# A nanobody against Corynebacterium UTP--glucose-1-phosphate uridylyltransferase

One aspartate stood out at this site on Corynebacterium UTP--glucose-1-phosphate uridylyltransferase. Projecting from a helix, it met two loops of the starting nanobody through a salt bridge and hydrogen bonds.

Target sequence: MLDDDEDYFAVMLPDDVIEPTAAMSEMIRVRQEHGGSVLLAVEVDRAHVSNYGVFDIENTDEDSVKKVVGMVEKPAVEDAPSNLVATGRYLLDRAIFDALRRIEPGKGVEIQLTDAIDLLISEGHPVHVVVHDGIRHDLGNPAGFIPASVEFGLRHPKYGPALFRDFEEILEKYRPHYEEM

Starting nanobody: QVQLQESGGGLVQAGGSLRLSCAASGRTISSYTMGWFRKAPGKEREFVAAIYRSSDIKYYADSVKGRFAFSRDNAKNTVYLQMNSLKPEDTAVYYCVATLVGRRILTGDTRNAYWGQGTQVTVSS

Structure prediction before any mutation:
Amino acid sequence: MLDDDEDYFAVMLPDDVIEPTAAMSEMIRVRQEHGGSVLLAVEVDRAHVSNYGVFDIENTDEDSVKKVVGMVEKPAVEDAPSNLVATGRYLLDRAIFDALRRIEPGKGVEIQLTDAIDLLISEGHPVHVVVHDGIRHDLGNPAGFIPASVEFGLRHPKYGPALFRDFEEILEKYRPHYEEM
Amino acid sequence: QVQLQESGGGLVQAGGSLRLSCAASGRTISSYTMGWFRKAPGKEREFVAAIYRSSDIKYYADSVKGRFAFSRDNAKNTVYLQMNSLKPEDTAVYYCVATLVGRRILTGDTRNAYWGQGTQVTVSS
């Protein structure tokens, strides 16, 4: 149950892994300066933008902060407004709940956050992104999820060394299988 | 990619009604914010109405609120503008517009929008 006194809340989606940074603190600072909602963006290769929610942006005084003027889910590459994509970190103003209720639930199988954010922008709600320069992995695809989990585990200060040895053993077990092909 | 074809224009007396249609091909309109603009001689093109993508949420210019009604039929890949209580100042070429981001229609920013050819509406005194 949300506290009705709060003007915003944070959402962290589990299908993206972002390297530890001060990203959330930066997003809070940006909300304090600009108001509204703040998202975390990364730049991806143009060939891959169709897998993500993509921002349409305008520059601000800060190179790492962009004003969001639109947002589109999984556009065709030729239609994508930028190479900046959503990363599963959201600092959302309470206004998002009204927008989510107004998006038609029968369009597709589920309500999409991208449509709700774009609706808020359309109605004059301020939205900004902080551009993150950390390592990003796609957890929504097994080819992305598994390598990201391995890298995240190997960086763990306590378990990393043992996991490294475990992964070496797994790879050696399968090396003849792939290298003889 | 999106091709838009307007129809339903014509001559009507003040106080009358017309229904404009805009049929789309190439893409499904449900993922687009759809809009109507109009251009009268000697005036700049102006926003008339929009229907937001993935929804029944509608916006109207103040000059048409209460008189015009925008609708979308996803099964026919078509949008409609019902125009009631028409006035001579509604005389214009009406254009159908499609865009992925809603801000662009509502602010008159039509960068990367798809446009129809236009249909003439003439309202006589």

All structures and outcomes here were computed predictions about the interface, with nothing measured. Numbering is sequential along each chain and follows no antibody scheme.

That aspartate was target D118, which shared its helix with D115, L119, I121 and S122. The binder approached this helix with CDR2 and CDR3, while CDR1 reached target E78 and D79. Each mutant was made from, and compared with, the incumbent, the best design so far. Substitutions always name binder residues.

## 1. Y52->F and R111->G

With Y52->F and R111->G, the mutant was predicted to bind more weakly than the incumbent. In CDR2, Y52 had hydrogen-bonded to target D118 and the backbone of D115 and L119. Phenylalanine, lacking the hydroxyl, simply rested against target I103, D118 and L119. Binder position 111 made no steady contact before or after, but neither substitution could be blamed alone.

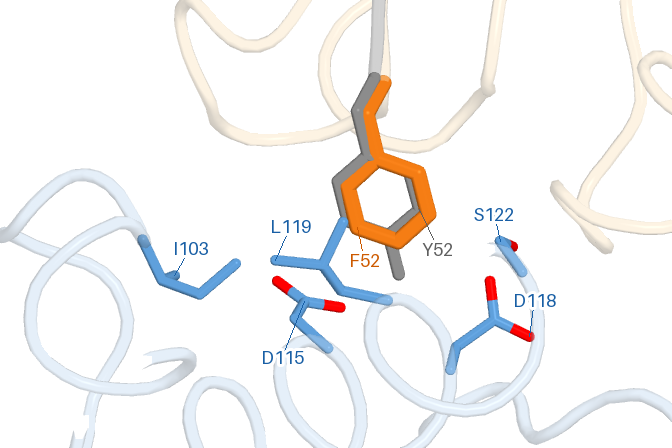
Y52->F near target I103, D118 and L119, with the old side chain gray, the new one orange and target residues blue. These views use one predicted model apiece and draw its polar contacts as dashes; only those that persist from model to model count as bonds in the text.

## 2. S30->Q, R53->K, I57->L and L100->I

Together, S30->Q, R53->K, I57->L and L100->I made the modelled binder far less sticky. S30 had only grazed target K107, whereas R53 had formed salt bridges with target D115 and D118. I57 had touched target R102 and L119, and L100 target V72 and D79. The mutant could not be placed reliably, leaving its contacts unknown.

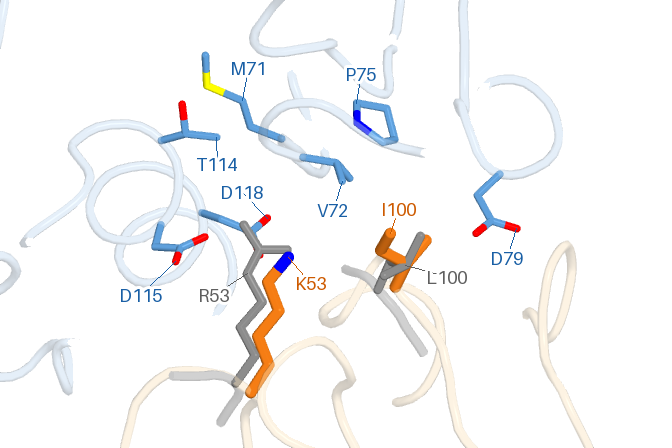
R53->K and L100->I with target V72, D79, D115 and D118.

## 3. I57->L and L106->I

The prediction for I57->L and L106->I was a large affinity loss. I57 had leaned on target R102 and L119, and L106, in CDR3, on target S122. Both substitutions merely moved a side-chain branch, so shape may have mattered, although no dependable structure showed how.

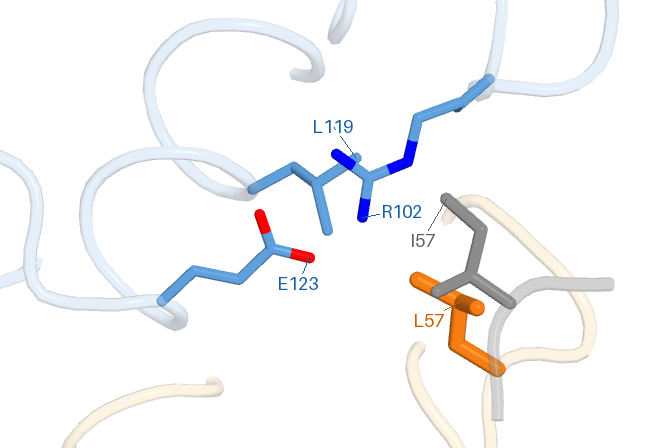
I57->L beside target R102, L119 and E123.

## 4. Y52->L and S54->Y

Swapping in Y52->L and S54->Y gave a much weaker predicted binder. S54 had hydrogen-bonded to target D115 and, backbone to backbone, to E104. Adding a bulky ring there while removing the one at binder position 52 may have spoiled the fit of CDR2, but the new arrangement was uncertain.

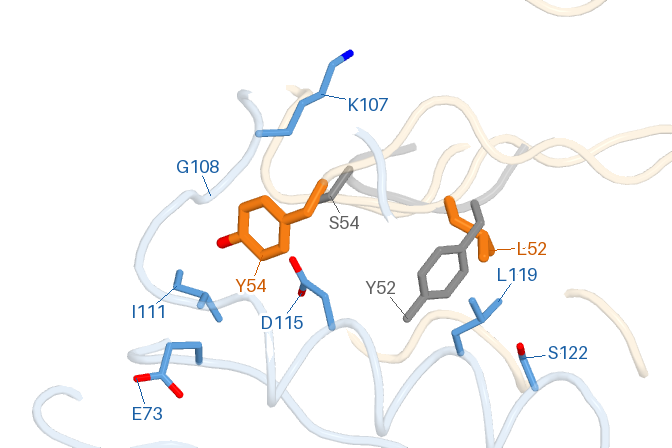
S54->Y and Y52->L among target K107, I111, D115 and L119.

## 5. I57->Y and V101->Q

The mutant carrying I57->Y and V101->Q was computed to bind far more weakly than the incumbent. I57 had lain against target R102 and L119, and V101, in CDR3, against target G70 on a strand. Both replacements were larger and more polar, but without a trustworthy placement, crowding remained a guess.

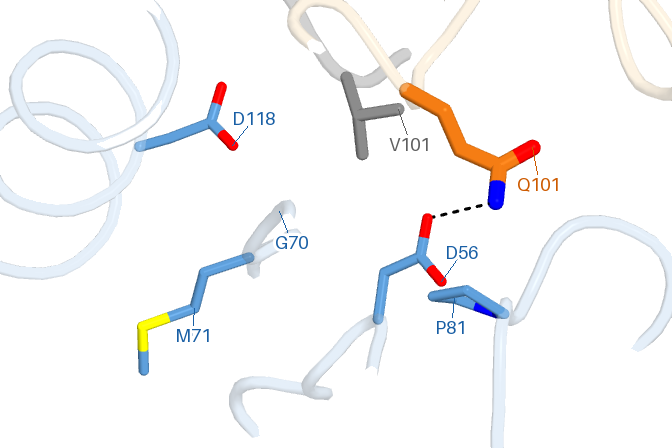
V101->Q near target D56, G70 and P81.

## 6. G102->Q and R103->W

G102->Q and R103->W rendered the binder less sticky in the prediction. These CDR3 residues had made backbone hydrogen bonds to target D118 and S122, respectively, and R103 had also covered target V69 and I121. Added bulk might have disturbed that close approach, though the mutant's position was unresolved.

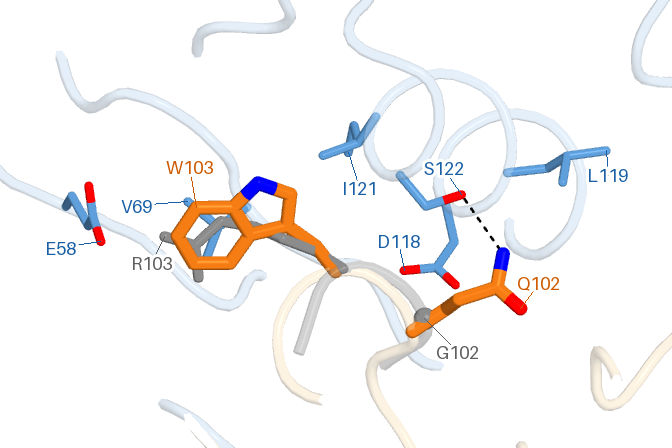
R103->W and G102->Q with target V69, D118, I121 and S122.

## 7. Y52->F and S54->N

For Y52->F and S54->N, the forecast was a large affinity gain, and this mutant replaced the starting design as incumbent. F52 gave up tyrosine's hydrogen bonds and lay against target D115, D118 and L119. N54 preserved serine's bonds to target E104 and D115 while adding packing against D115.

Y52->F had also appeared in the unsuccessful first mutant. The difference could have reflected adding N54, keeping binder R111, or both.

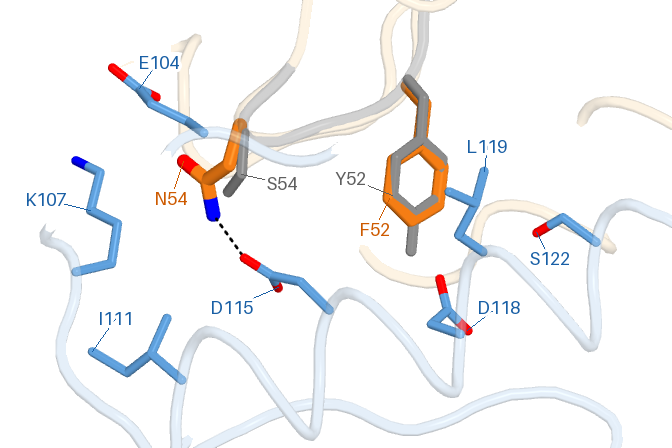
Y52->F and S54->N beside target E104, D115, D118 and L119.

## 8. D56->N and I57->V

With D56->N and I57->V swapped in, the nanobody ended up a stronger predicted binder, and both were kept. Binder D56 had lacked a steady partner, and N56 only brushed target R102. V57 retained isoleucine's contacts with target R102 and L119.

Elsewhere, binder F52 and S55 gained contact with target I103, and framework R72 formed a salt bridge with target E104. Shedding a negative charge and a little bulk may have helped CDR2 settle against this partly acidic loop.

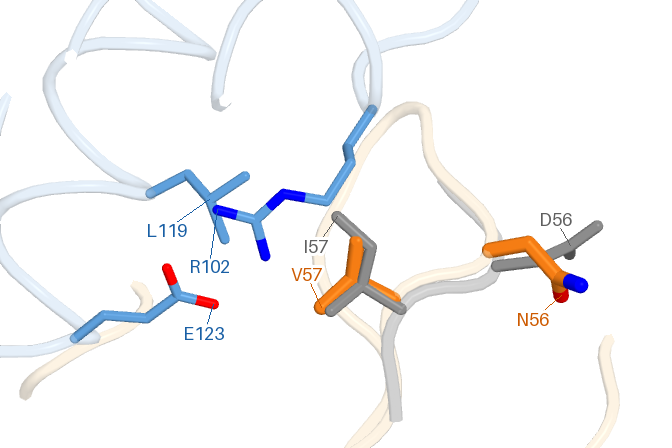
I57->V and D56->N near target R102, L119 and E123.

## 9. R53->K and V101->Q

Carrying R53->K and V101->Q, the mutant was expected to bind much more weakly than the incumbent. Lysine kept arginine's bond to the target M71 backbone and its salt bridge with D118, but lost D115. Q101 traded packing against target G70 for a hydrogen bond to target D56.

Binder G102 and R103 also lost their backbone bonds to the helix, and F52 its contact with target D115. New contacts with target S122 apparently did not compensate.

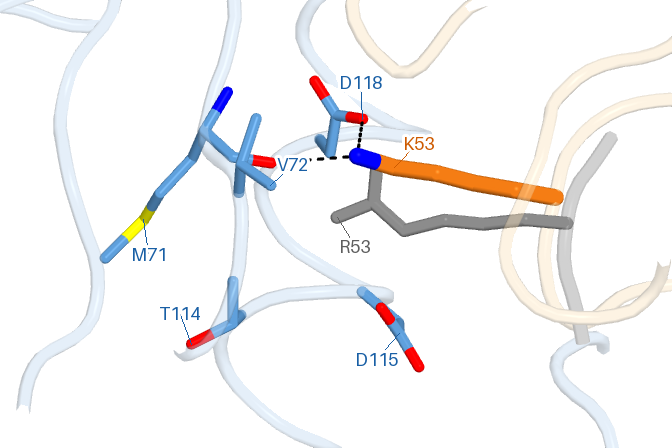
R53->K with target M71, D115 and D118.

## 10. F52->M, R53->L, N54->R and V57->D

The combination of F52->M, R53->L, N54->R and V57->D left the modelled binder far less sticky. No reliable arrangement emerged. Chemically, leucine could not reproduce the salt bridges from R53 to target D115 and D118, and aspartate put a charge where valine had met target L119. Either could have hurt, as could the other two changes.

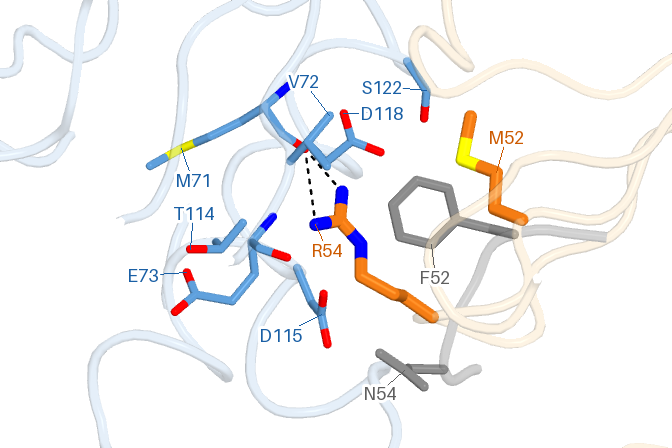
N54->R and F52->M among target M71, E73, D115 and D118.

## 11. R53->K and R103->Y

R53->K with R103->Y brought a predicted loss of affinity. This time lysine kept both salt bridges. Tyrosine preserved the contacts of R103 with target V69, I121 and S122 and removed a like charge near target K67. Binder F52 slipped off target D115, but otherwise the contacts did little to explain the loss.

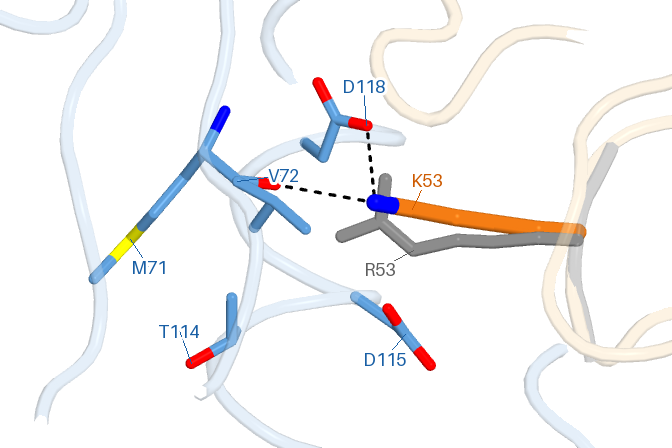
R53->K beside target M71, T114, D115 and D118.

## 12. F52->Y, S55->D, R104->S and L106->R

Introducing F52->Y, S55->D, R104->S and L106->R produced a much weaker computed binder, whose placement was uncertain. Serine could not replace the salt bridge from R104 to target D56. Charges also arrived where S55 had touched target I103 and L106 had touched target S122. With so much changed, the effect of restoring tyrosine could not be separated.

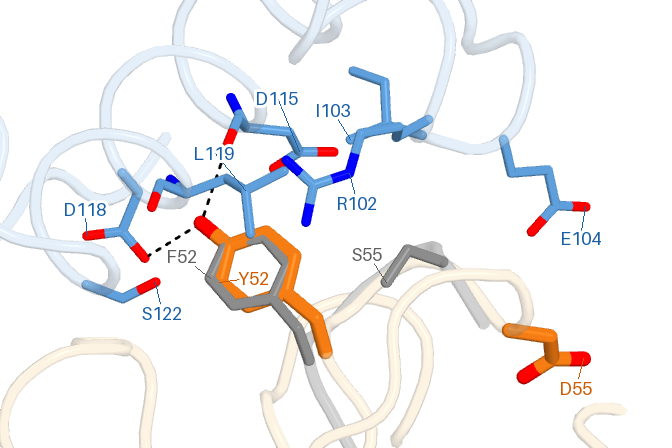
F52->Y and S55->D near target I103, E104, D115 and D118.

## 13. N54->Y, V57->I, L100->V and A113->F

With N54->Y, V57->I, L100->V and A113->F, predicted binding was far weaker than the incumbent's. N54 had bonded to target E104 and D115, V57 and L100 had supplied packing, and A113 had lacked a steady partner. The new contacts could not be established. Tyrosine at binder position 54 had again accompanied a large loss, hinting that it was too bulky.

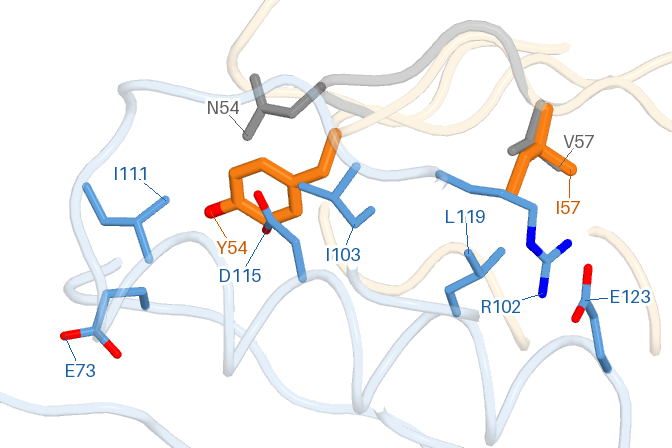
N54->Y and V57->I, laid onto the incumbent's pose, with target R102, I111, D115 and L119.

## 14. S55->H and R103->G

S55->H and R103->G made the binder much less sticky in the computation. Histidine kept serine's contact with target I103 and added hydrogen bonds to target E104 and D115. However, binder N54 lost its backbone bond to E104 and its packing against D115, and F52 lost target I103.

Glycine bonded to target D118 and S122 through the backbone but abandoned V69 and I121, while binder R104 gained a salt bridge with target E58. The disrupted contacts plausibly outweighed the new ones.

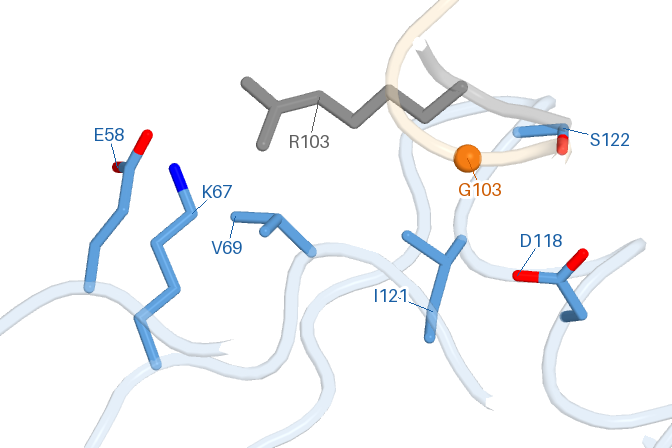
R103->G with target V69, D118, I121 and S122.

## 15. T99->S, L100->P, R103->A and T107->R

The prediction for T99->S, L100->P, R103->A and T107->R was an affinity gain, and all four were kept. A103 made backbone bonds to target D118 and S122, nestled against I121 and S122, and removed the like charge near target K67. Where T107 had made no steady contact, R107 formed a salt bridge with target D56, lay against V69 and bonded to its backbone.

P100 kept target D79 but released V72, which binder V101 picked up along with P81. Binder position 99 still had no steady partner. The gain may have come from this redistribution within CDR3, even though binder D109 now sat near the like-charged target D56 and N54 lost its packing against target D115.

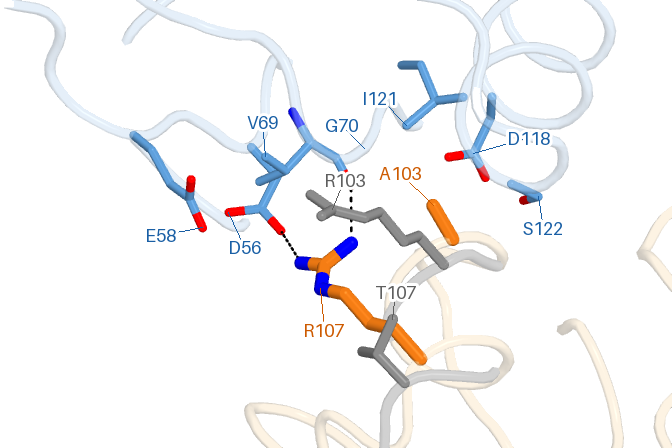
R103->A and T107->R among target D56, V69, D118, I121 and S122.

## What this target wanted

The best design overall came from mutant 15 and was predicted to bind far more strongly than the start. It carried Y52->F, S54->N, D56->N, I57->V, T99->S, L100->P, R103->A and T107->R.

Final nanobody: QVQLQESGGGLVQAGGSLRLSCAASGRTISSYTMGWFRKAPGKEREFVAAIFRNSNVKYYADSVKGRFAFSRDNAKNTVYLQMNSLKPEDTAVYYCVASPVGARILRGDTRNAYWGQGTQVTVSS

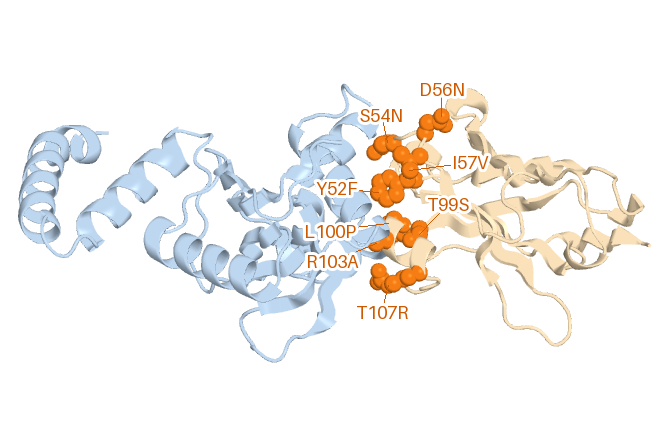
The whole final complex, with the target pale blue, the binder pale orange and side chains that differ from the start as orange spheres.

The predictions favored arginines facing the target's acidic residues: binder R53 at target D115 and D118, binder R104 and R107 at target D56, and the never-varied binder R27 at target E78 and D79.

In CDR2, they favored phenylalanine at 52 against the helix, a compact hydrogen-bonding asparagine at 54, and modest, neutral side chains at 55 to 57. In CDR3, they favored glycine and alanine at 102 and 103, with backbone bonds to target D118 and S122, flanked by nonpolar residues at 100, 101 and 106. Alanine at 103 succeeded in a design where R107 took over the contact with target V69.

The predictions disfavored mutants that replaced binder R53, put bulky residues at 54 or 55, added acids to CDR2, or placed glutamine at 101. Because every mutant combined substitutions, these preferences remained inferences about residues acting together.